User: The target is adenosylmethionine decarboxylase from the Bacteroidota/Chlorobiota group: MMNKYSLIFEMCHCKKHNLYDNQLVEKLFTDMLKSSGFTVITTMKHDFEPQGLTFVAILSESHALVHSYPEENRLSIDIYTCSDPDKLENFIELATHEFEPEKYFFKVLDRNRLVDE

The starting antibody Fv, numbered sequentially along its heavy (H:) and light (L:) chains, is: VH: QVQLQESGPGLVKPSETLSLTCTVSGYSQRKITPDGWIRQPPGKGLEWIGSINHIGRTYYNPSLKTRVTISVDTSKNQFSLKLSSVTAADTAVYYCARGEFMEDSIYLSNGHGFDIWGQGTMVTVSS VL: QSALTQPPSASGSPGQSVTISCTGTSSNIGDFDFVSWYQQHPGKAPKLMIYEVSKRPSGVPDRFSGSKSGNTASLTVSGLQAEDEADYYCSSLASDDSLVFGGGTKLTVL

Predicted complex (target, then binder):
Amino acid sequence: MMNKYSLIFEMCHCKKHNLYDNQLVEKLFTDMLKSSGFTVITTMKHDFEPQGLTFVAILSESHALVHSYPEENRLSIDIYTCSDPDKLENFIELATHEFEPEKYFFKVLDRNRLVDE
Amino acid sequence: QVQLQESGPGLVKPSETLSLTCTVSGYSQRKITPDGWIRQPPGKGLEWIGSINHIGRTYYNPSLKTRVTISVDTSKNQFSLKLSSVTAADTAVYYCARGEFMEDSIYLSNGHGFDIWGQGTMVTVSS
Amino acid sequence: QSALTQPPSASGSPGQSVTISCTGTSSNIGDFDFVSWYQQHPGKAPKLMIYEVSKRPSGVPDRFSGSKSGNTASLTVSGLQAEDEADYYCSSLASDDSLVFGGGTKLTVL
């Protein structure tokens, strides 16, 4: 049975980095994905007015995305992967050190459990 | 399996600082775990003292906040408690505890449940 | 000063069901779903029985169940056994990020 995991990850009131800088958020998100063991194939983005970013990375083993809410110092992150779930924990550890949120929330959903009996 | 063990002096004089260390042992794959300290005076209920997470952010019981410091030493797999200016009211069994990442769980930065506990250590404040 | 209120004692005969209540406020129980229940035998560390209101850790029998209505959480122990005689504590994460415990309930199996 192939791994199928979804990460839902919120970082609130981040104390580091200017989240209004969309290019910085793109770079940091991409670098953290690579450092966590993901292979990034291609990316796409949308810059919102007056602020905010949606950035998507296609990974060799699926996808990752981040929504920025600079006015709240908040990042909302989704990662779906068919590979080793330890990569998700690596990503969460890197991201929480990088952005230093006052609060965070995450859940890892085993998608095979949704269909298995 | 992760195991926790409290250590430190069992007797502390009034006005001094209570200092305890929790040593984490056993095999663990988790990097993101909230750790906490809970105490229980003899014959009384549980009282949360505070928690610390993997990035070093601390959360303290408001009633103890001015006297409490919790810290982590990742190189030794230890986290510690210091409680200053102790009185007889601080006599209790002190537990360290960890919220592991449980299957089908929501994981919060400050934790909300502890599934691994040390055996507890009695600390008596007496002259 | 808002503690979680539990009855100081509860009792039941073997095979019966007992429900222990834990009453707080909207800021510590009503608005959030982070209620936990702990069992503590004399001289032992607490054991997590329920988390997130109603979820059981692996190894906890399904005769232990949790629920919440408004500002009151409940632990129900069905099919009482002698080994269930213990102290039971609720806890919850409050809106100010503090973890609060109830005062405890001594469950006696008659």

All structures and effects here are computed predictions, not measurements.

Does H:Asp35 to Trp with H:Ser109 to Asp gain or lose affinity? H:Asp35 makes no steady contact, while H:Ser109 touches target Lys103 and hydrogen-bonds to target Tyr104.

Expert: It loses much of its predicted affinity. H:Asp109 touches Tyr104 without the backbone hydrogen bonds, and H:Asp104 loses its salt bridge to target Lys107. The bulky tryptophan may disturb the loops, though the substitutions aren't separated.

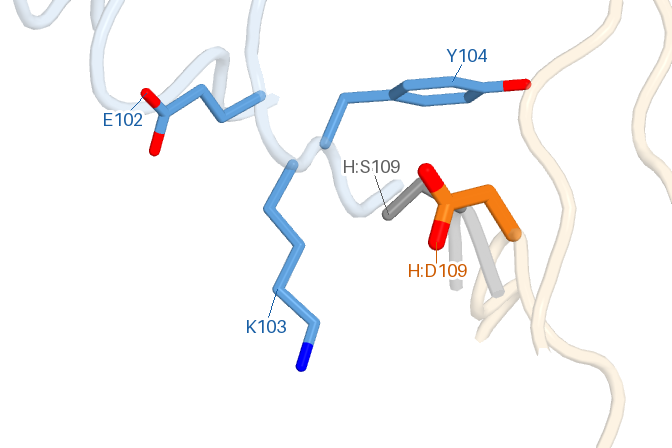
H:Ser109 to Asp beside Glu102, Lys103 and Tyr104, with the old side chain gray, the new orange and target residues blue. Throughout, dashed lines are the polar contacts of just the one model drawn; the text counts only contacts that most of the models share.

User: Does H:Ile55 to Ser with H:Ser105 to Met weaken or strengthen binding? Writing target residues without a prefix, H:Ile55 rests on Thr96 and His97, and H:Ser105 grazes Phe106 and Lys107.

Expert: It greatly weakens predicted binding. The antibody shifts, with H:Met105 against Lys107 and Leu109 and H:Ser55 only brushing Glu89. Losing nonpolar contact with the target's helix may contribute.

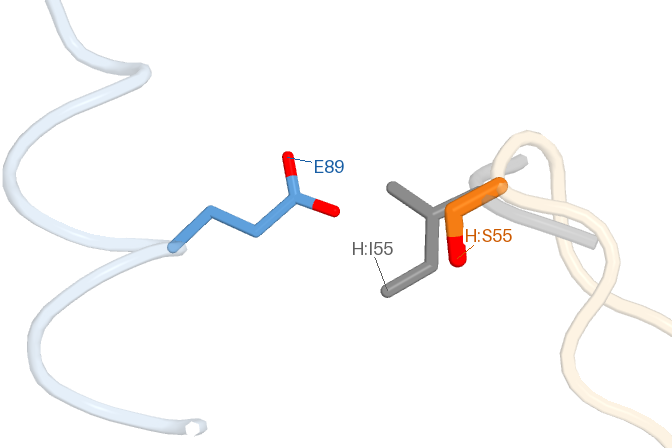
H:Ile55 to Ser near Glu89, with the old binder laid onto the new pose.

User: Consider H:Ile32 to Asn, H:Ile106 to Met and H:Tyr107 to Glu. H:Ile32 nestles among Glu89, Ile92, Glu93 and Phe106, H:Ile106 touches Phe105, and H:Tyr107 pairs backbones with Phe106. Is binding raised, lowered or preserved?

Expert: It is predicted to fall sharply, and no reliable pose emerges. Polar replacements probably suit the hydrophobic patch around Phe106 poorly.

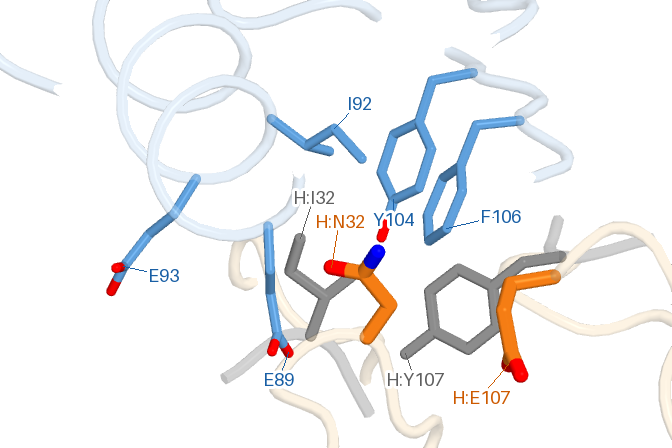
H:Ile32 to Asn and H:Tyr107 to Glu, overlaid on the earlier pose near Ile92 and Phe106.

User: Could you check whether H:Ile32 to Lys with H:Tyr107 to Ser, replacing those same Phe106 neighbors, makes a stronger partner?

Expert: No, a far weaker one is predicted, with no dependable placement. Burying a charge and removing an aromatic ring could both be costly there.

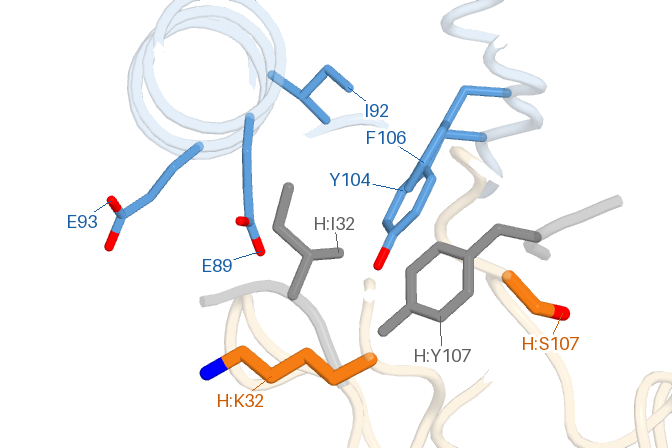
H:Ile32 to Lys and H:Tyr107 to Ser, overlaid on the earlier pose near Ile92 and Phe106.

User: Tell me whether H:Pro34 to Thr with H:Phe101 to Pro affects binding. Neither original residue steadily touches the target.

Expert: It seems to: predicted binding improves, making this variant the template for further substitutions. H:Pro101 meets Phe106, and H:Asp104 trades its Lys107 salt bridge for one with Arg113. Because proline restricts the backbone, removing one and adding another may reshape the loops favorably.

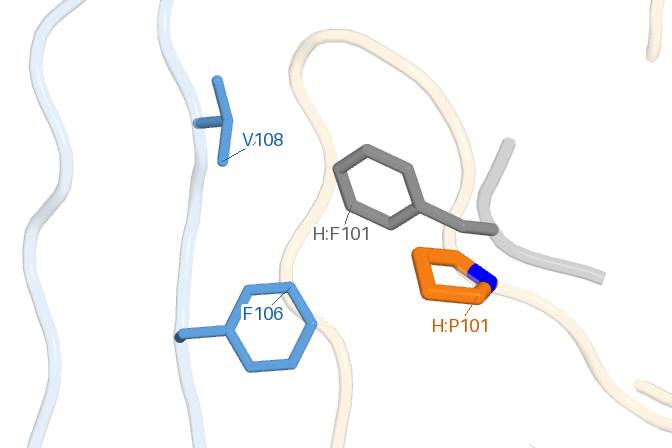
H:Phe101 to Pro beside Phe106 and Val108.

User: Does H:His54 to Asn with H:Arg57 to Asn strengthen the hold? H:His54 hydrogen-bonds to Thr96 and Tyr104, while H:Arg57 skims Lys15 and Glu102.

Expert: No, modelled binding gets much weaker and the pose becomes uncertain. Asparagine may be unable to match the histidine ring's combination of packing and hydrogen bonding.

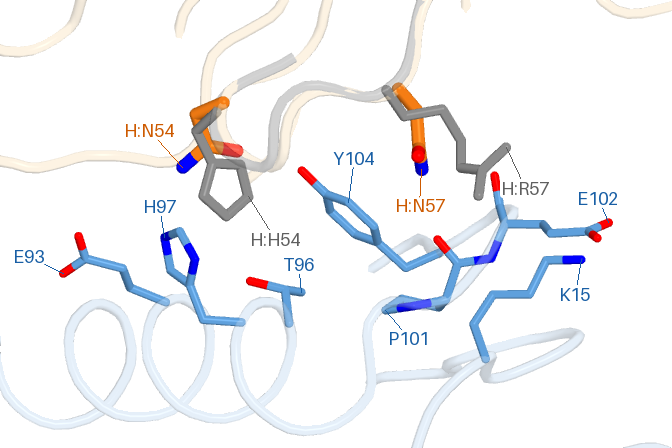
H:His54 to Asn and H:Arg57 to Asn, overlaid on the earlier pose near Thr96, Glu102 and Tyr104.

User: Does H:Lys31 to Phe with H:Ile106 to Thr gain or lose affinity? H:Lys31 lies against Glu89 and Glu93 and hydrogen-bonds to Asn90, while H:Ile106 contacts Phe105 and Lys107.

Expert: It loses predicted affinity heavily, leaving no trustworthy pose. Phenylalanine probably suits the acidic helix poorly, and threonine offers Phe105 less nonpolar surface.

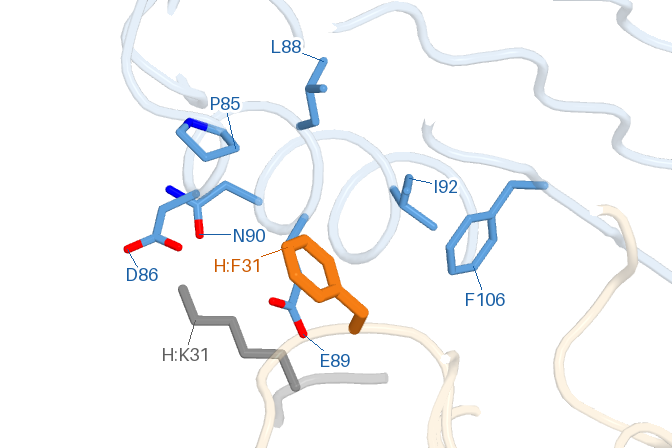
H:Lys31 to Phe, overlaid on the earlier pose near Asp86, Glu89 and Asn90.

User: Does H:Asp104 to Tyr with H:Ser109 to Met weaken or strengthen binding? H:Asp104 bonds to Arg113 and the Val108 and Asp110 backbones, and H:Ser109 to the Tyr104 backbone.

Expert: It severely weakens computed binding. H:Tyr104 leans on Leu109 and Arg113, and H:Met109 on Glu102 through Tyr104. That packing apparently cannot replace the polar bonds lost at both positions.

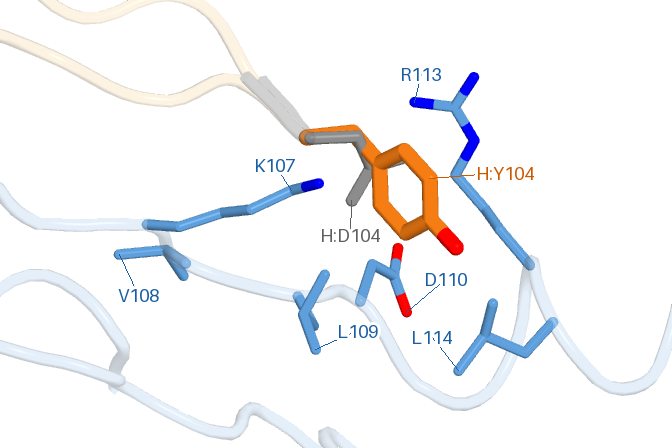
H:Asp104 to Tyr beside Val108, Leu109, Asp110 and Arg113.

User: Consider H:His54 to Val, H:Ile55 to Asn and H:Glu103 to Val. The first two residues sit against Thr96, and the third pairs with Arg113. Is binding raised, lowered or preserved?

Expert: It is lowered greatly in the prediction, with no settled pose. Valine's side chain can replace neither histidine's hydrogen bonds nor glutamate's salt bridge, which may explain the drop.

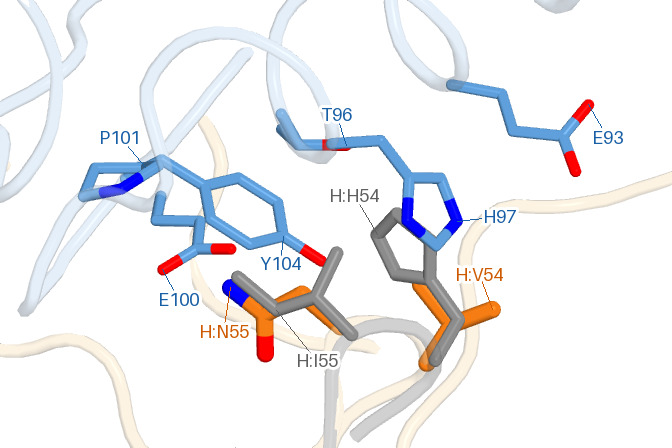
H:His54 to Val and H:Ile55 to Asn, overlaid on the earlier pose near Thr96, His97 and Tyr104.

User: Does H:Gly56 to Glu with H:Ser109 to Asp make a stronger partner than the template? H:Gly56 lacks steady contacts, while H:Ser109 touches Lys103 and Tyr104.

Expert: Yes, a stronger predicted partner, and the new template. H:Asp109 keeps the Tyr104 backbone bonds and adds a plausibly helpful salt bridge to Lys103, while H:Glu56 makes no lasting contact. The first variant's loss may therefore reflect H:Trp35 or the earlier loop context.

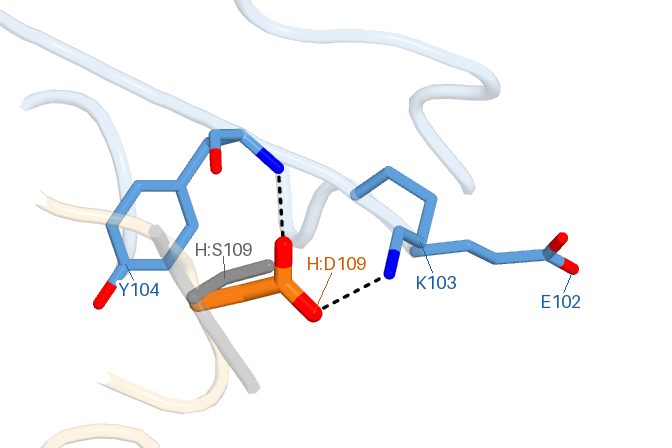
H:Ser109 to Asp beside Glu102, Lys103 and Tyr104.

User: Tell me whether H:Lys31 to Arg with L:Asp97 to Asn affects binding. H:Lys31 contacts Glu89, Asn90 and Glu93, and L:Asp97 forms a salt bridge with Lys103.

Expert: It seems to: predicted binding weakens. H:Arg31 adds salt bridges to Asp86 and Glu93, but L:Asn97 only hydrogen-bonds to Lys103. Charge pairing at Lys103 may matter more than those additions.

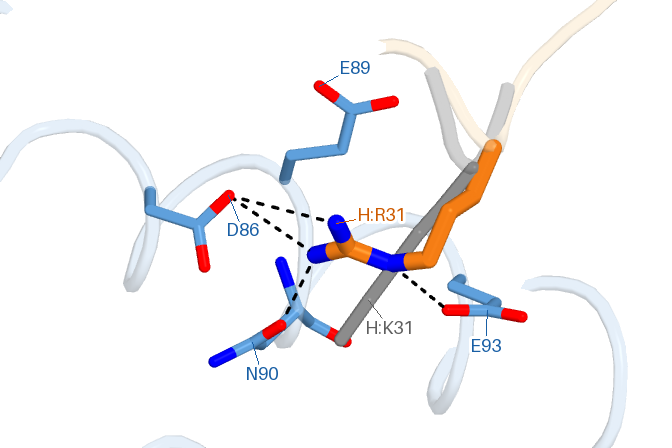
H:Lys31 to Arg beside Asp86, Glu89, Asn90 and Glu93.

User: Do H:Arg30 to Met, H:Ile106 to Met and L:Lys55 to Gly strengthen the hold? H:Arg30 pairs with Glu89, H:Ile106 touches Phe105 and Lys107, and L:Lys55 sits near the like-charged Lys107.

Expert: No, expected binding gets far weaker. H:Met106 adds contact with Phe106 and the like-charge pairing disappears, but H:Met30 hardly reaches Glu89. Losing that salt bridge may outweigh both changes.

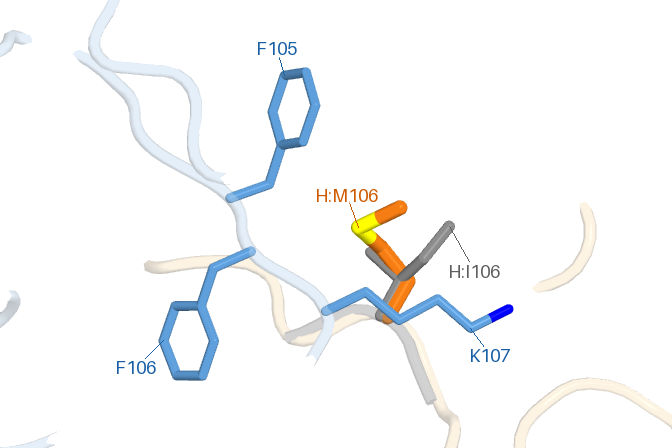
H:Ile106 to Met beside Phe105, Phe106 and Lys107.

User: Does combining H:Thr33 to Ile, H:Gly111 to Asn and H:His112 to Pro gain or lose affinity? None of the originals steadily contacts the target.

Expert: It gains predicted affinity and becomes the template. The new residues also lack steady contacts, although H:His54 now reaches Glu93. The contacts don't really explain the gain; firmer loops are one possibility.

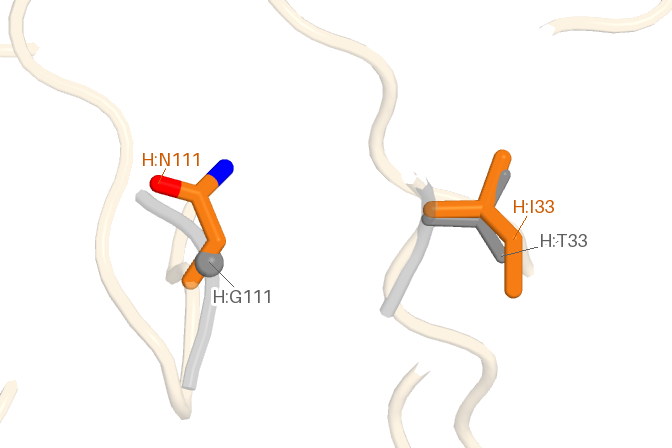
H:Thr33 to Ile and H:Gly111 to Asn, with no target residue close enough to draw.

User: Does H:His54 to Thr with H:Asp109 to Val weaken or strengthen binding? H:His54 contacts Glu93, Thr96 and Tyr104, while H:Asp109 bonds to Lys103 and Tyr104.

Expert: It weakens predicted binding drastically, leaving the placement unresolved. Both positions hold Tyr104, so changing them together probably loosens that anchor.

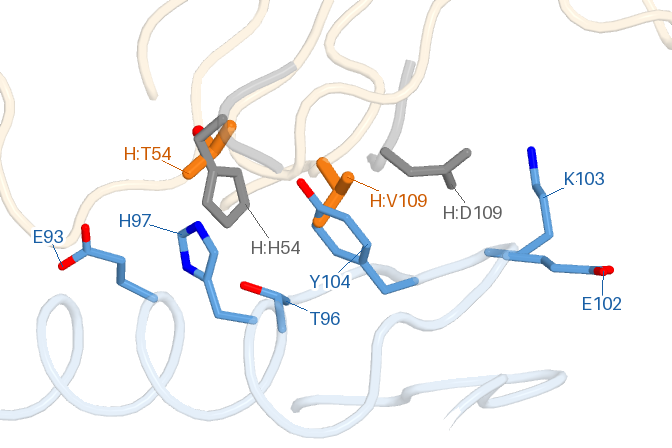
H:Asp109 to Val and H:His54 to Thr, overlaid on the earlier pose near Thr96, Lys103 and Tyr104.

User: Consider H:Lys31 to Arg with H:Asp109 to Val, at the contacts with the acidic helix and with Lys103 and Tyr104, respectively. Is binding raised, lowered or preserved?

Expert: Modelled binding drops steeply. H:Arg31 again bridges to Asp86 and Glu93. H:Val109 keeps backbone pairing with Tyr104 but loses the side-chain hydrogen bond and the Lys103 salt bridge. Both H:Arg31 variants sacrifice a Lys103 bridge, suggesting that it matters, though arginine itself may also hurt.

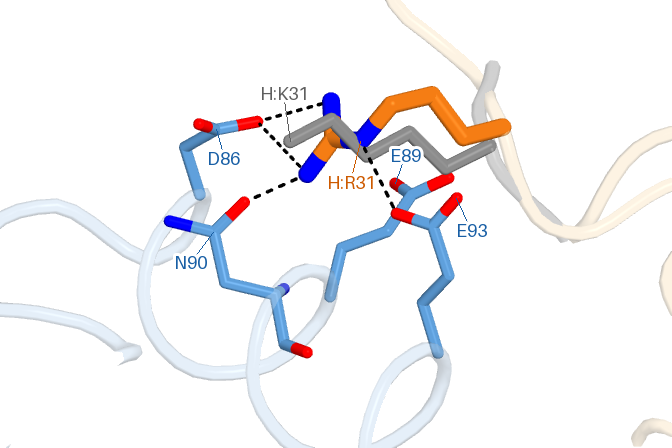
H:Lys31 to Arg beside Asp86, Glu89, Asn90 and Glu93.

User: Which design is best overall?

Expert: The last template, predicted to bind far better than the start. It carries H:Thr33 to Ile, H:Pro34 to Thr, H:Gly56 to Glu, H:Phe101 to Pro, H:Ser109 to Asp, H:Gly111 to Asn and H:His112 to Pro.

Its sequence is: VH: QVQLQESGPGLVKPSETLSLTCTVSGYSQRKIITDGWIRQPPGKGLEWIGSINHIERTYYNPSLKTRVTISVDTSKNQFSLKLSSVTAADTAVYYCARGEPMEDSIYLDNNPGFDIWGQGTMVTVSS VL: QSALTQPPSASGSPGQSVTISCTGTSSNIGDFDFVSWYQQHPGKAPKLMIYEVSKRPSGVPDRFSGSKSGNTASLTVSGLQAEDEADYYCSSLASDDSLVFGGGTKLTVL

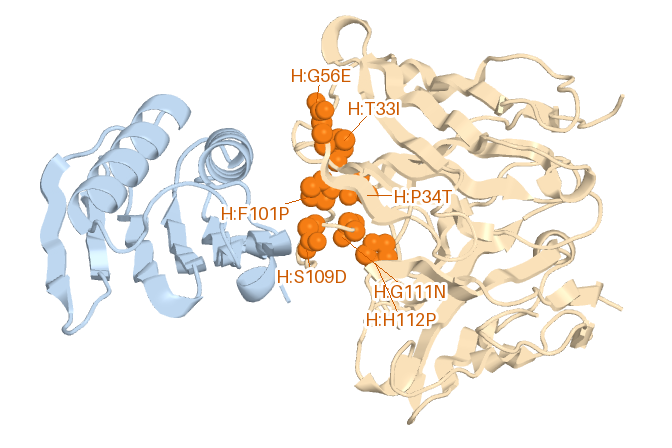
The final complex, with the target pale blue, the binder pale orange and substituted side chains as orange spheres.

User: What does this target want from a binder?

Expert: The predictions favor a third heavy-chain loop running along the target's strand, with H:Asp104, H:Tyr107 and H:Asp109 pairing backbones with Val108, Phe106 and Tyr104. They favor acids facing the nearby basic residues: H:Asp109 and L:Asp97 at Lys103, H:Asp104 at Lys107, and H:Glu103 at Arg113. Nonpolar H:Ile106 and H:Leu108 cover Phe105, while H:Ile32, H:Pro101 and H:Tyr107 cover Phe106.

On the helix, they favor basic H:Arg30 and H:Lys31 near Glu89, hydrogen-bonding H:His54 at Thr96, and hydrophobic H:Ile55 beside His97.

Substitutions come in groups, so individual roles remain inferences. Still, the predictions favor retaining these anchors while adjusting neighboring loop positions. They argue against polar replacements at H:Ile32 or H:Ile55, replacing H:His54, and giving up salt bridges to Lys103 or Glu89 for extra contacts elsewhere.